The starting design was a 67-residue minibinder set against a ribosomal protein S18 acetylase RimI-like enzyme.

Target sequence: MTEVPLPLTVRDLTADDLPVCGWAGSGVPRGLDRAARGEADYLVVCGPSGLPLATGGVDWTKHPDAGELYQLHVHELVRSAGVGTVLIAALEQRIRDRGRDRAELGVDVQEPRPQRLYERLGYTAYGSEQVGWDQLQPDGSHRPYTTTATLLRKPLR

Starting design: QKAIVSVPVSEFVLEHLEELAKVKDPEEHDRLRDEFLRLKYERFGLPGYERRLRRRYNPSNFADVDD

Structure prediction before any mutation:
């Protein structure tokens, strides 16, 4: 009853967004670079004044018939309001626009919360893989991190 | 791709997003954002700063979203 509508727009992320995207983690500048090289699209969901509220990419390089969604982040002030659904729908539309018929993503088994959202949106688990990266620590250092990713996919069309 | 849709938010969230949007300096923006997150967690009784810090220091190629 006390809720009000927040209008959203979706567009490609640009360098002008970087100063106000710190909440989305350290991967956003790399996502922008990959988009400039044609390896990915990288989107931002914005409020009425242009403030970024969600960011996420689709990787074109891993599956010729799919796009892999990755680096999906929603601003904590607007978590649990449906913004993630808006971002994912926009990325799925980019996959359809590119002529591909499947979306792919992985979920870290140690951070499983998003999987319920993906399953509600029509994704189905189909496998797993070992993955790893250098993880930034609170003290500014990096430490190797490895985990299992649950692989999910969704047919589009 | 620039379709406009809306999501429901509290007036608290809307007002604080409007204030954030006025600040372009990245250092000031980040400080204000952290303050507004603290106020949100205090107002709604949510797990606070430690949960946010853990997410900030565990970035991955995977989704970090929820509805």
């Amino acid at each position: 009853m006390t809720e009000v509508p927040l209008p959203l727009t979706v567009r490609d992320l640009t360098a002008d967004d970087l100063p106000v995207c710190g909440w989305a983690g350290s991967g956003v500048p790399r996502g922008l670079d990959r988009a400039a090289r044609g390896e990915a699209d990288y989107l931002v969901v914005c409020g009425p004044s242009g403030l970024p509220l969600a960011t996420g990419g689709v990787d074109w390089t891993k599956h010729p018939d799919a796009g892999e969604l990755y680096q999906l982040h929603v601003h904590e002030l607007v978590r649990s309001a449906g913004v993630g659904t808006v971002l994912i729908a926009a990325l799925e539309q980019r996959i359809r626009d590119r002529g591909r018929d499947r979306a792919e993503l992985g979920v870290d088994v140690q951070e499983p919360r998003p999987q319920r959202l993906y399953e509600r949106l029509g994704y189905t688990a189909y496998g797993s893989e070992q993955v790893g990266w250098d993880q930034l620590q609170p003290d500014g250092s990096h430490r190797p991190y490895t985990t299992t990713a649950t692989l999910l996919r969704k047919p589009l069309r | 791709q620039k379709a406009i849709v809306s999501v429901p938010v509290s007036e608290f969230v809307l007002e604080h997003l409007e204030e954030l949007a006025k600040v372009k300096d990245p250092e000031e923006h980040d400080r204000l954002r952290d303050e507004f997150l603290r106020l949100k967690y205090e107002r709604f009784g949510l797990p606070g700063y430690e949960r946010r810090l853990r997410r900030r220091y565990n970035p991955s190629n995977f989704a970090d979203v929820d509805d």

All structures were modelled, so every effect on binding described here is a prediction rather than a measurement.

The binder's N-terminal strand paired with the target strand at V4, L6 and L8. Its first two helices lay against target L51, L53 and the loop from H75 to V78, while its third helix brought arginines close to target R79 and R113. The C-terminal tail ran from target W133 past L72 to G82.

## Candidate 1

Three mutations came together: A to V at position 21, P to M at 59 and D to Q at 67. The original residues respectively touched target L51, made a backbone hydrogen bond to W133, and hydrogen-bonded to G82 and T85. The set was predicted to be tolerated, and the parent sequence, meaning the best design so far, was kept. Valine and methionine reached more target residues, but glutamine lost both hydrogen bonds, so gains and losses may have cancelled.

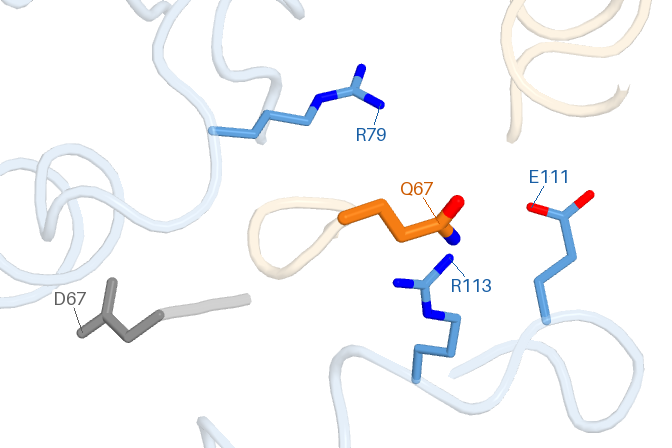
D to Q at position 67, with the old binder laid onto the new pose, shows the old side chain in gray, the new in orange and target R79, E111 and R113 in blue. Only one of the repeated predictions is pictured each time, with dashes for its possible hydrogen bonds; the discussion ignores those that don't recur across predictions.

## Candidate 2

Binder N58 only grazed target E111, W133 and Q135. Changing N to Y at position 58 was predicted to be harmless but was not retained. The ring reached target Q137 and P138, apparently adding little.

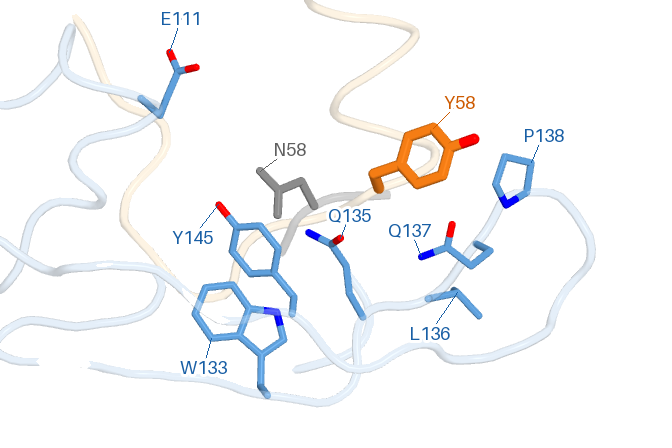
N to Y at position 58, near target W133, Q137 and P138.

## Candidate 3

S to Y at position 60 and D to F at 66 replaced a serine that brushed target Q71 and W133 and an aspartate salt-bridged to R79. The predicted effect was neutral, leaving the parent sequence in place. Tyrosine rested on target W133, perhaps offsetting the lost salt bridge.

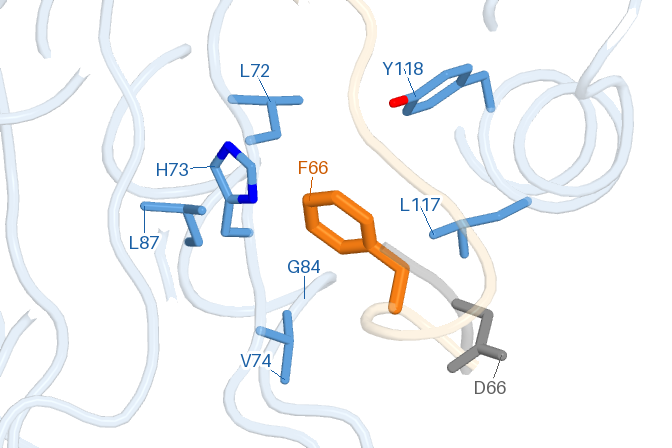
D to F at position 66, with target L72, L117 and Y118.

## Candidate 4

V to K at position 9 altered a strand residue that paired with target V4 and lay against L6. It was predicted to be damaging and was discarded. Lysine found no stable partner, and the strand slipped register, with binder A3 replacing V5 opposite target L8. A hydrophobic side chain here probably helped align the strands.

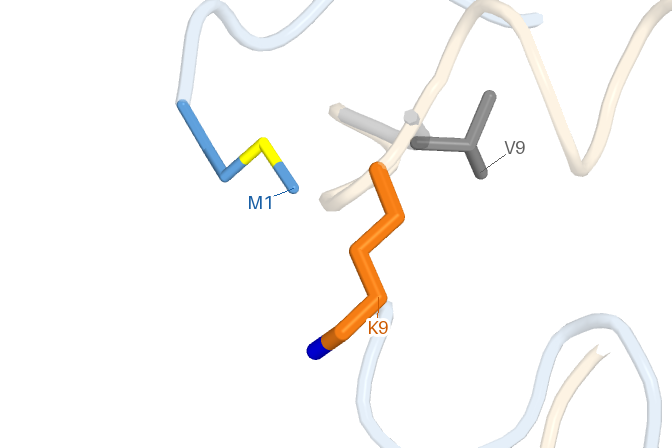
V to K at position 9, with target M1 and the old binder laid onto the new pose.

## Candidate 5

Q to S at position 1 accompanied F to L at 62. The glutamine had scarcely met target V10, whereas the phenylalanine occupied a pocket formed by G106 to D108, V131, W133 and A149. The pair was predicted to be tolerated, without displacing the parent sequence. Serine made no lasting contact. Leucine retained part of the pocket and gained a backbone hydrogen bond to target Q71, suggesting that the ring was dispensable.

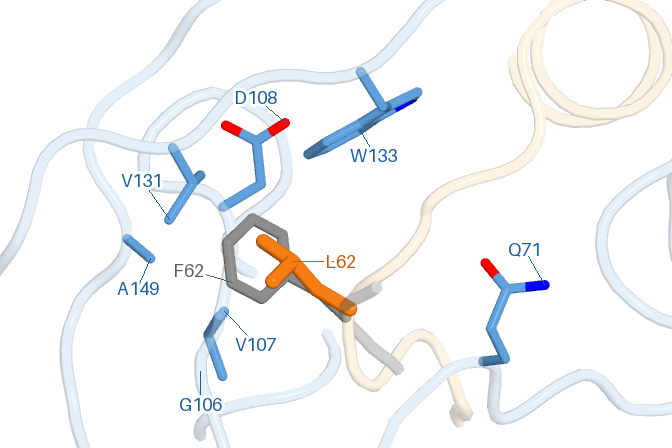
F to L at position 62, among target Q71, G106, D108 and W133.

## Candidate 6

D to R at position 64 reversed the charge of a residue that bonded to target L72 through its backbone and touched H73. Predicted binding was essentially unchanged, and the parent sequence stood. The pose shifted and arginine formed a salt bridge with target E129, possibly compensating for lost packing and the nearby positive charge of target K62.

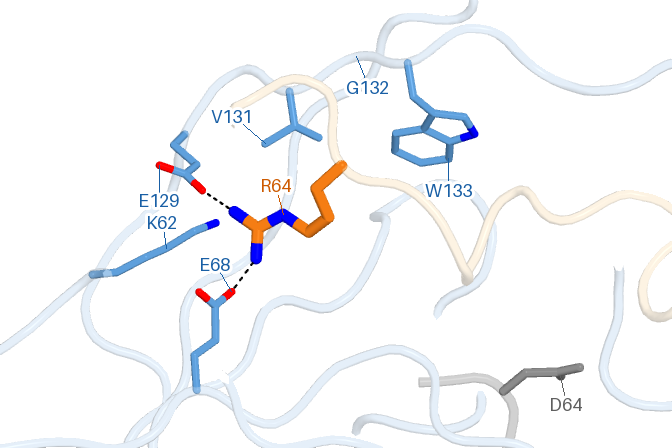
D to R at position 64, near target K62 and E129, with the old binder laid onto the new pose.

## Candidate 7

In the second helix, binder R33 lay against target W23 and H75. Mutating R to Y at position 33 was predicted to be advantageous, and this candidate became the parent sequence. Tyrosine kept both contacts, added packing against target E76 and hydrogen-bonded to its backbone. A rigid ring with a polar tip probably suited this site better than a flexible cation.

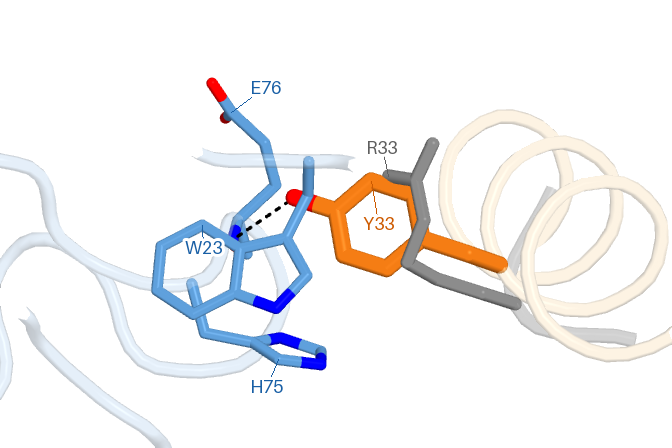
R to Y at position 33, beside target W23, H75 and E76.

## Candidate 8

The tail received S to L at position 60 and A to W at 63. The serine backbone had bonded to target H73, and the alanine had nestled against L72 and Y118. This combination was predicted to be harmful and was dropped. Leucine moved into the pocket at target G106, D108 and W133, while tryptophan lay by R79, E111 and R113. The added bulk apparently rearranged the tail, although neither mutation was tested alone.

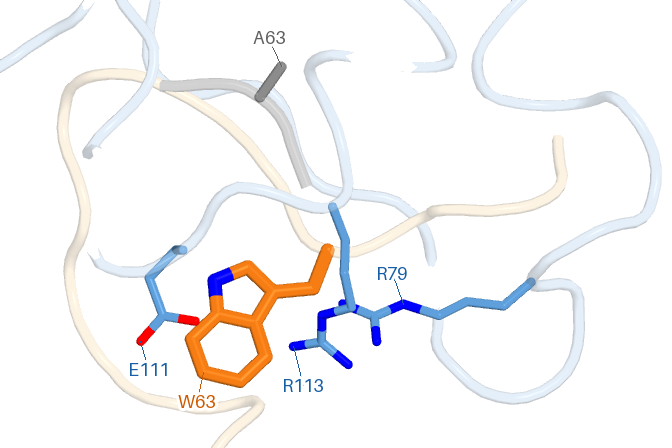
A to W at position 63, near target R79, E111 and R113, with the old binder laid onto the new pose.

## Candidate 9

E to G at position 11 was paired with K to L at 40. The glutamate had only skimmed target T2 and V4, while the lysine hydrogen-bonded to the backbone of E76 and L77. Predicted to be severely damaging, the pair was rejected. No reliable pose emerged, so contacts could not explain the result. Leucine cannot supply lysine's side-chain hydrogen bonds, and glycine may also have destabilized the first helix.

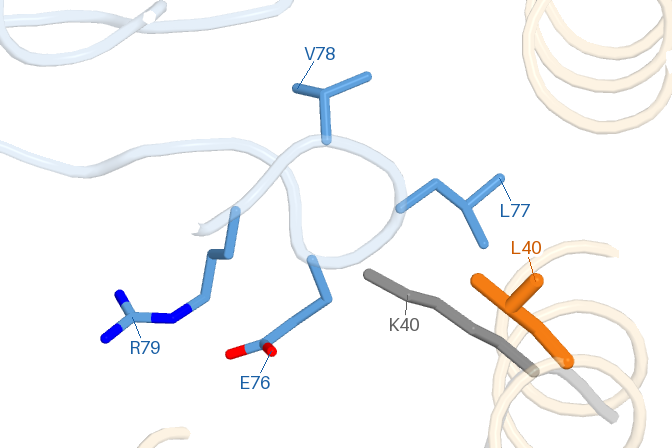
K to L at position 40, laid onto the earlier design's pose beside target E76 to R79.

## Candidate 10

V to A at position 5 and L to V at 37 shortened residues that touched target L8 and V86, and target E76, respectively. Together they were predicted to be helpful, and both entered the parent sequence. Alanine preserved the strand pairing, and valine added contact with target L77. Binder I4 and Y41 gained hydrogen bonds to target L8 and E76, so the smaller side chains may have allowed closer seating.

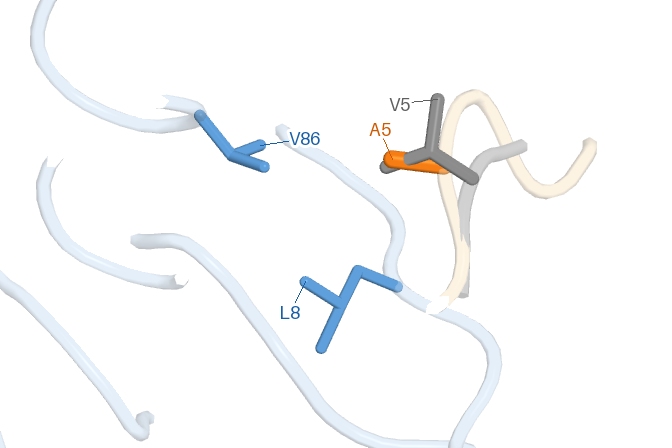
V to A at position 5, beside target L8 and V86.

## Candidate 11

This candidate combined P to Y at position 8, Y to R at 33 and R to S at 52. On the target, the proline had touched E3, the tyrosine W23, H75 and E76, and the arginine R79 and its salt-bridge partner E76. The trio was predicted to be damaging and was set aside. Although position 8 gained packing, both the hydrogen bond and the salt bridge to target E76 disappeared. Given candidate 7, the reversion at 33 was a likely contributor.

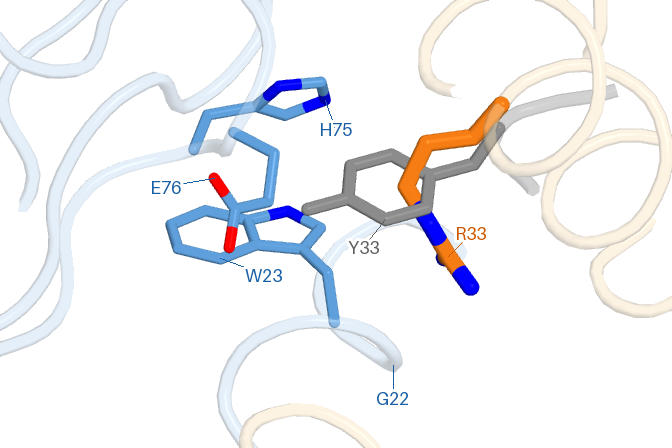
Y to R at position 33, with target G22, W23, H75 and E76.

## Candidate 12

Binder N61 hydrogen-bonded to target Q71 and touched W133. N to F at position 61 was predicted to be harmless, and the parent sequence was unchanged. Phenylalanine added contact with target Y70 while keeping backbone bonds to Q71, which perhaps mattered more than the side chain.

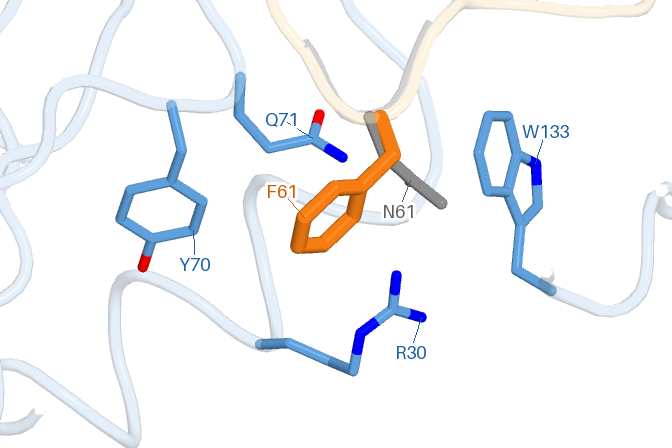
N to F at position 61, near target Y70, Q71 and W133.

## Candidate 13

Q to E at position 1 and K to I at 40 replaced a glutamine resting on target T9 and the lysine bonded to the E76 and L77 backbone. The mutations were predicted to be harmful, and neither was kept. Glutamate hardly reached target T9, and isoleucine touched L77 without either hydrogen bond. Together with candidate 9, this pointed to a role for the lysine's amine, though neither candidate isolated it.

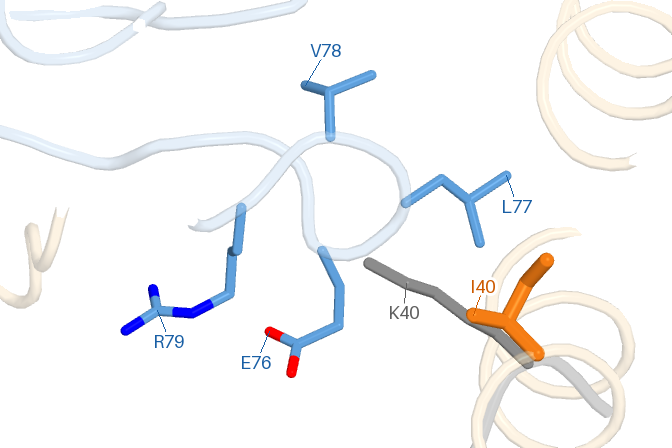
K to I at position 40, beside target E76 to R79.

## Candidate 14

V to I at position 9, R to A at 52 and F to L at 62 were introduced together. The old residues had respectively engaged target V4 and L6, salt-bridged to E76 close to R79, and filled the W133 pocket. The result was predicted to be advantageous and became the parent sequence. Isoleucine and leucine largely preserved their contacts, and alanine still touched target E76. Binder R55 took over that salt bridge, while binder R54 formed another with target E111. Less crowding of positive charge may have helped, but the individual contributions were unresolved.

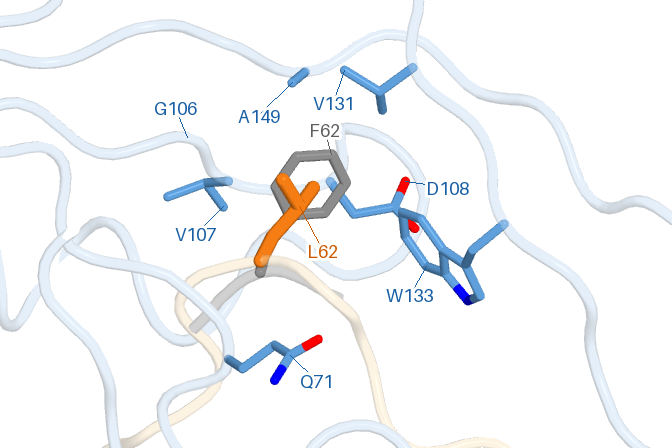
F to L at position 62, among target G106, V107, D108, W133 and A149.

## Candidate 15

E to D at position 11 and Y to Q at 41 changed a glutamate loosely adjoining target T2 and V4 and a tyrosine hydrogen-bonded to E76. The pair was predicted to be damaging and went no further. Aspartate gained a backbone bond to target T2, but glutamine held no steady contact. The lost tyrosine bond, or aspartate's poorer fit to a helix, could have been responsible.

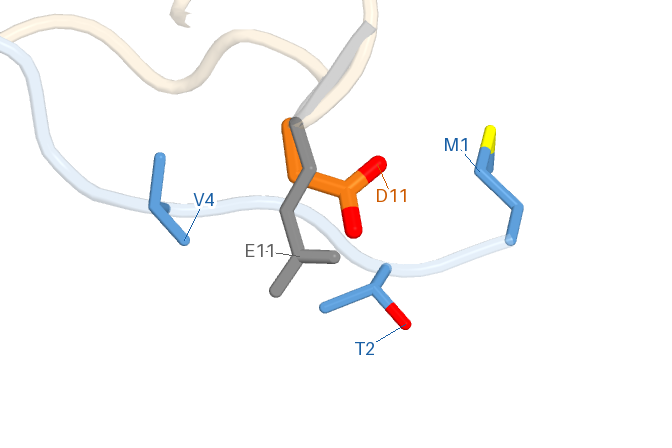
E to D at position 11, near target M1, T2 and V4.

## Candidate 16

Binder A52 sat against target E76. A to N at position 52 was predicted to be tolerated but was not adopted. Asparagine made the same contact, suggesting that either modest, uncharged side chain could serve.

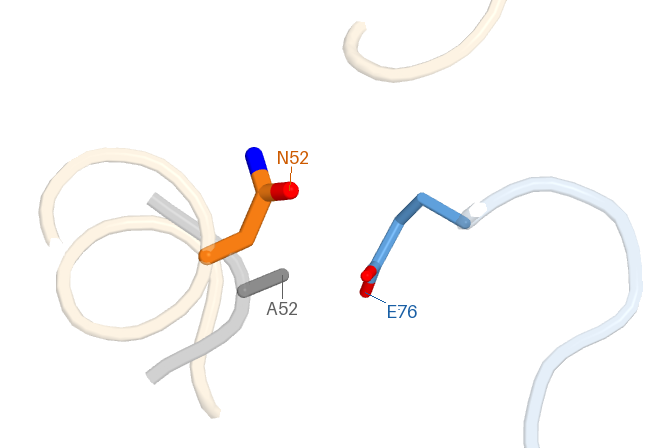
A to N at position 52, beside target E76.

## Candidate 17

L to V at position 17 trimmed a first-helix residue touching target L53 and L77. The change was predicted to be harmless, and the parent sequence remained. Valine kept only target L77, but new contacts from binder A21 and V37 to target L51 and L77 may have compensated.

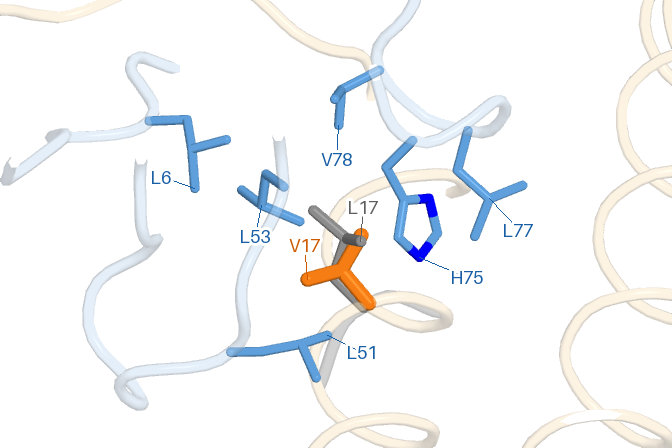
L to V at position 17, among target L51, L53 and L77.

## The final design

Candidate 14 was the best overall, with predicted binding far better than that of the start. It carried six new residues: A5, I9, Y33, V37, A52 and L62.

Final design: QKAIASVPISEFVLEHLEELAKVKDPEEHDRLYDEFVRLKYERFGLPGYERALRRRYNPSNLADVDD

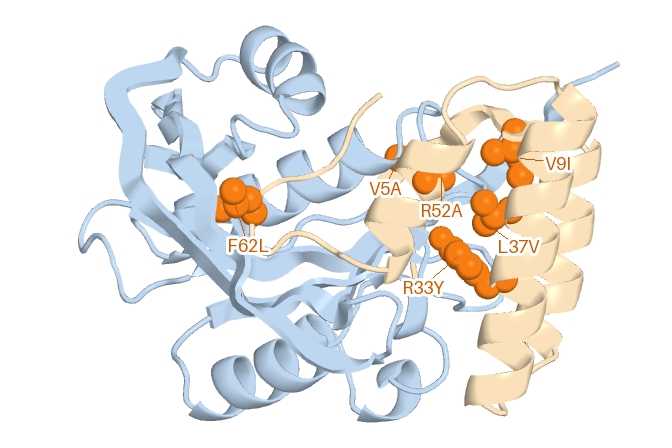
The whole final complex, with the target in pale blue, the binder in pale orange and side chains differing from the start as orange spheres.

The predictions favored a binder that held three regions of the target. Along target V4 to L8, they favored a paired strand with hydrophobic residues at binder positions 5, 7 and 9. Around target E76 and L77, they favored hydrogen-bond donors, most clearly tyrosine at 33 and probably lysine at 40 and tyrosine at 41, accompanied by compact, uncharged residues at 37 and 52. In the tail, the favored arrangement combined backbone bonds to target Q71 and L72 with leucine or phenylalanine at 62 in the W133 pocket. The changes to avoid were lysine at 9, arginine at 33 and, on the evidence of combined mutations, aliphatic residues at 40, glutamine at 41 with aspartate at 11, and simultaneous bulk at 60 and 63.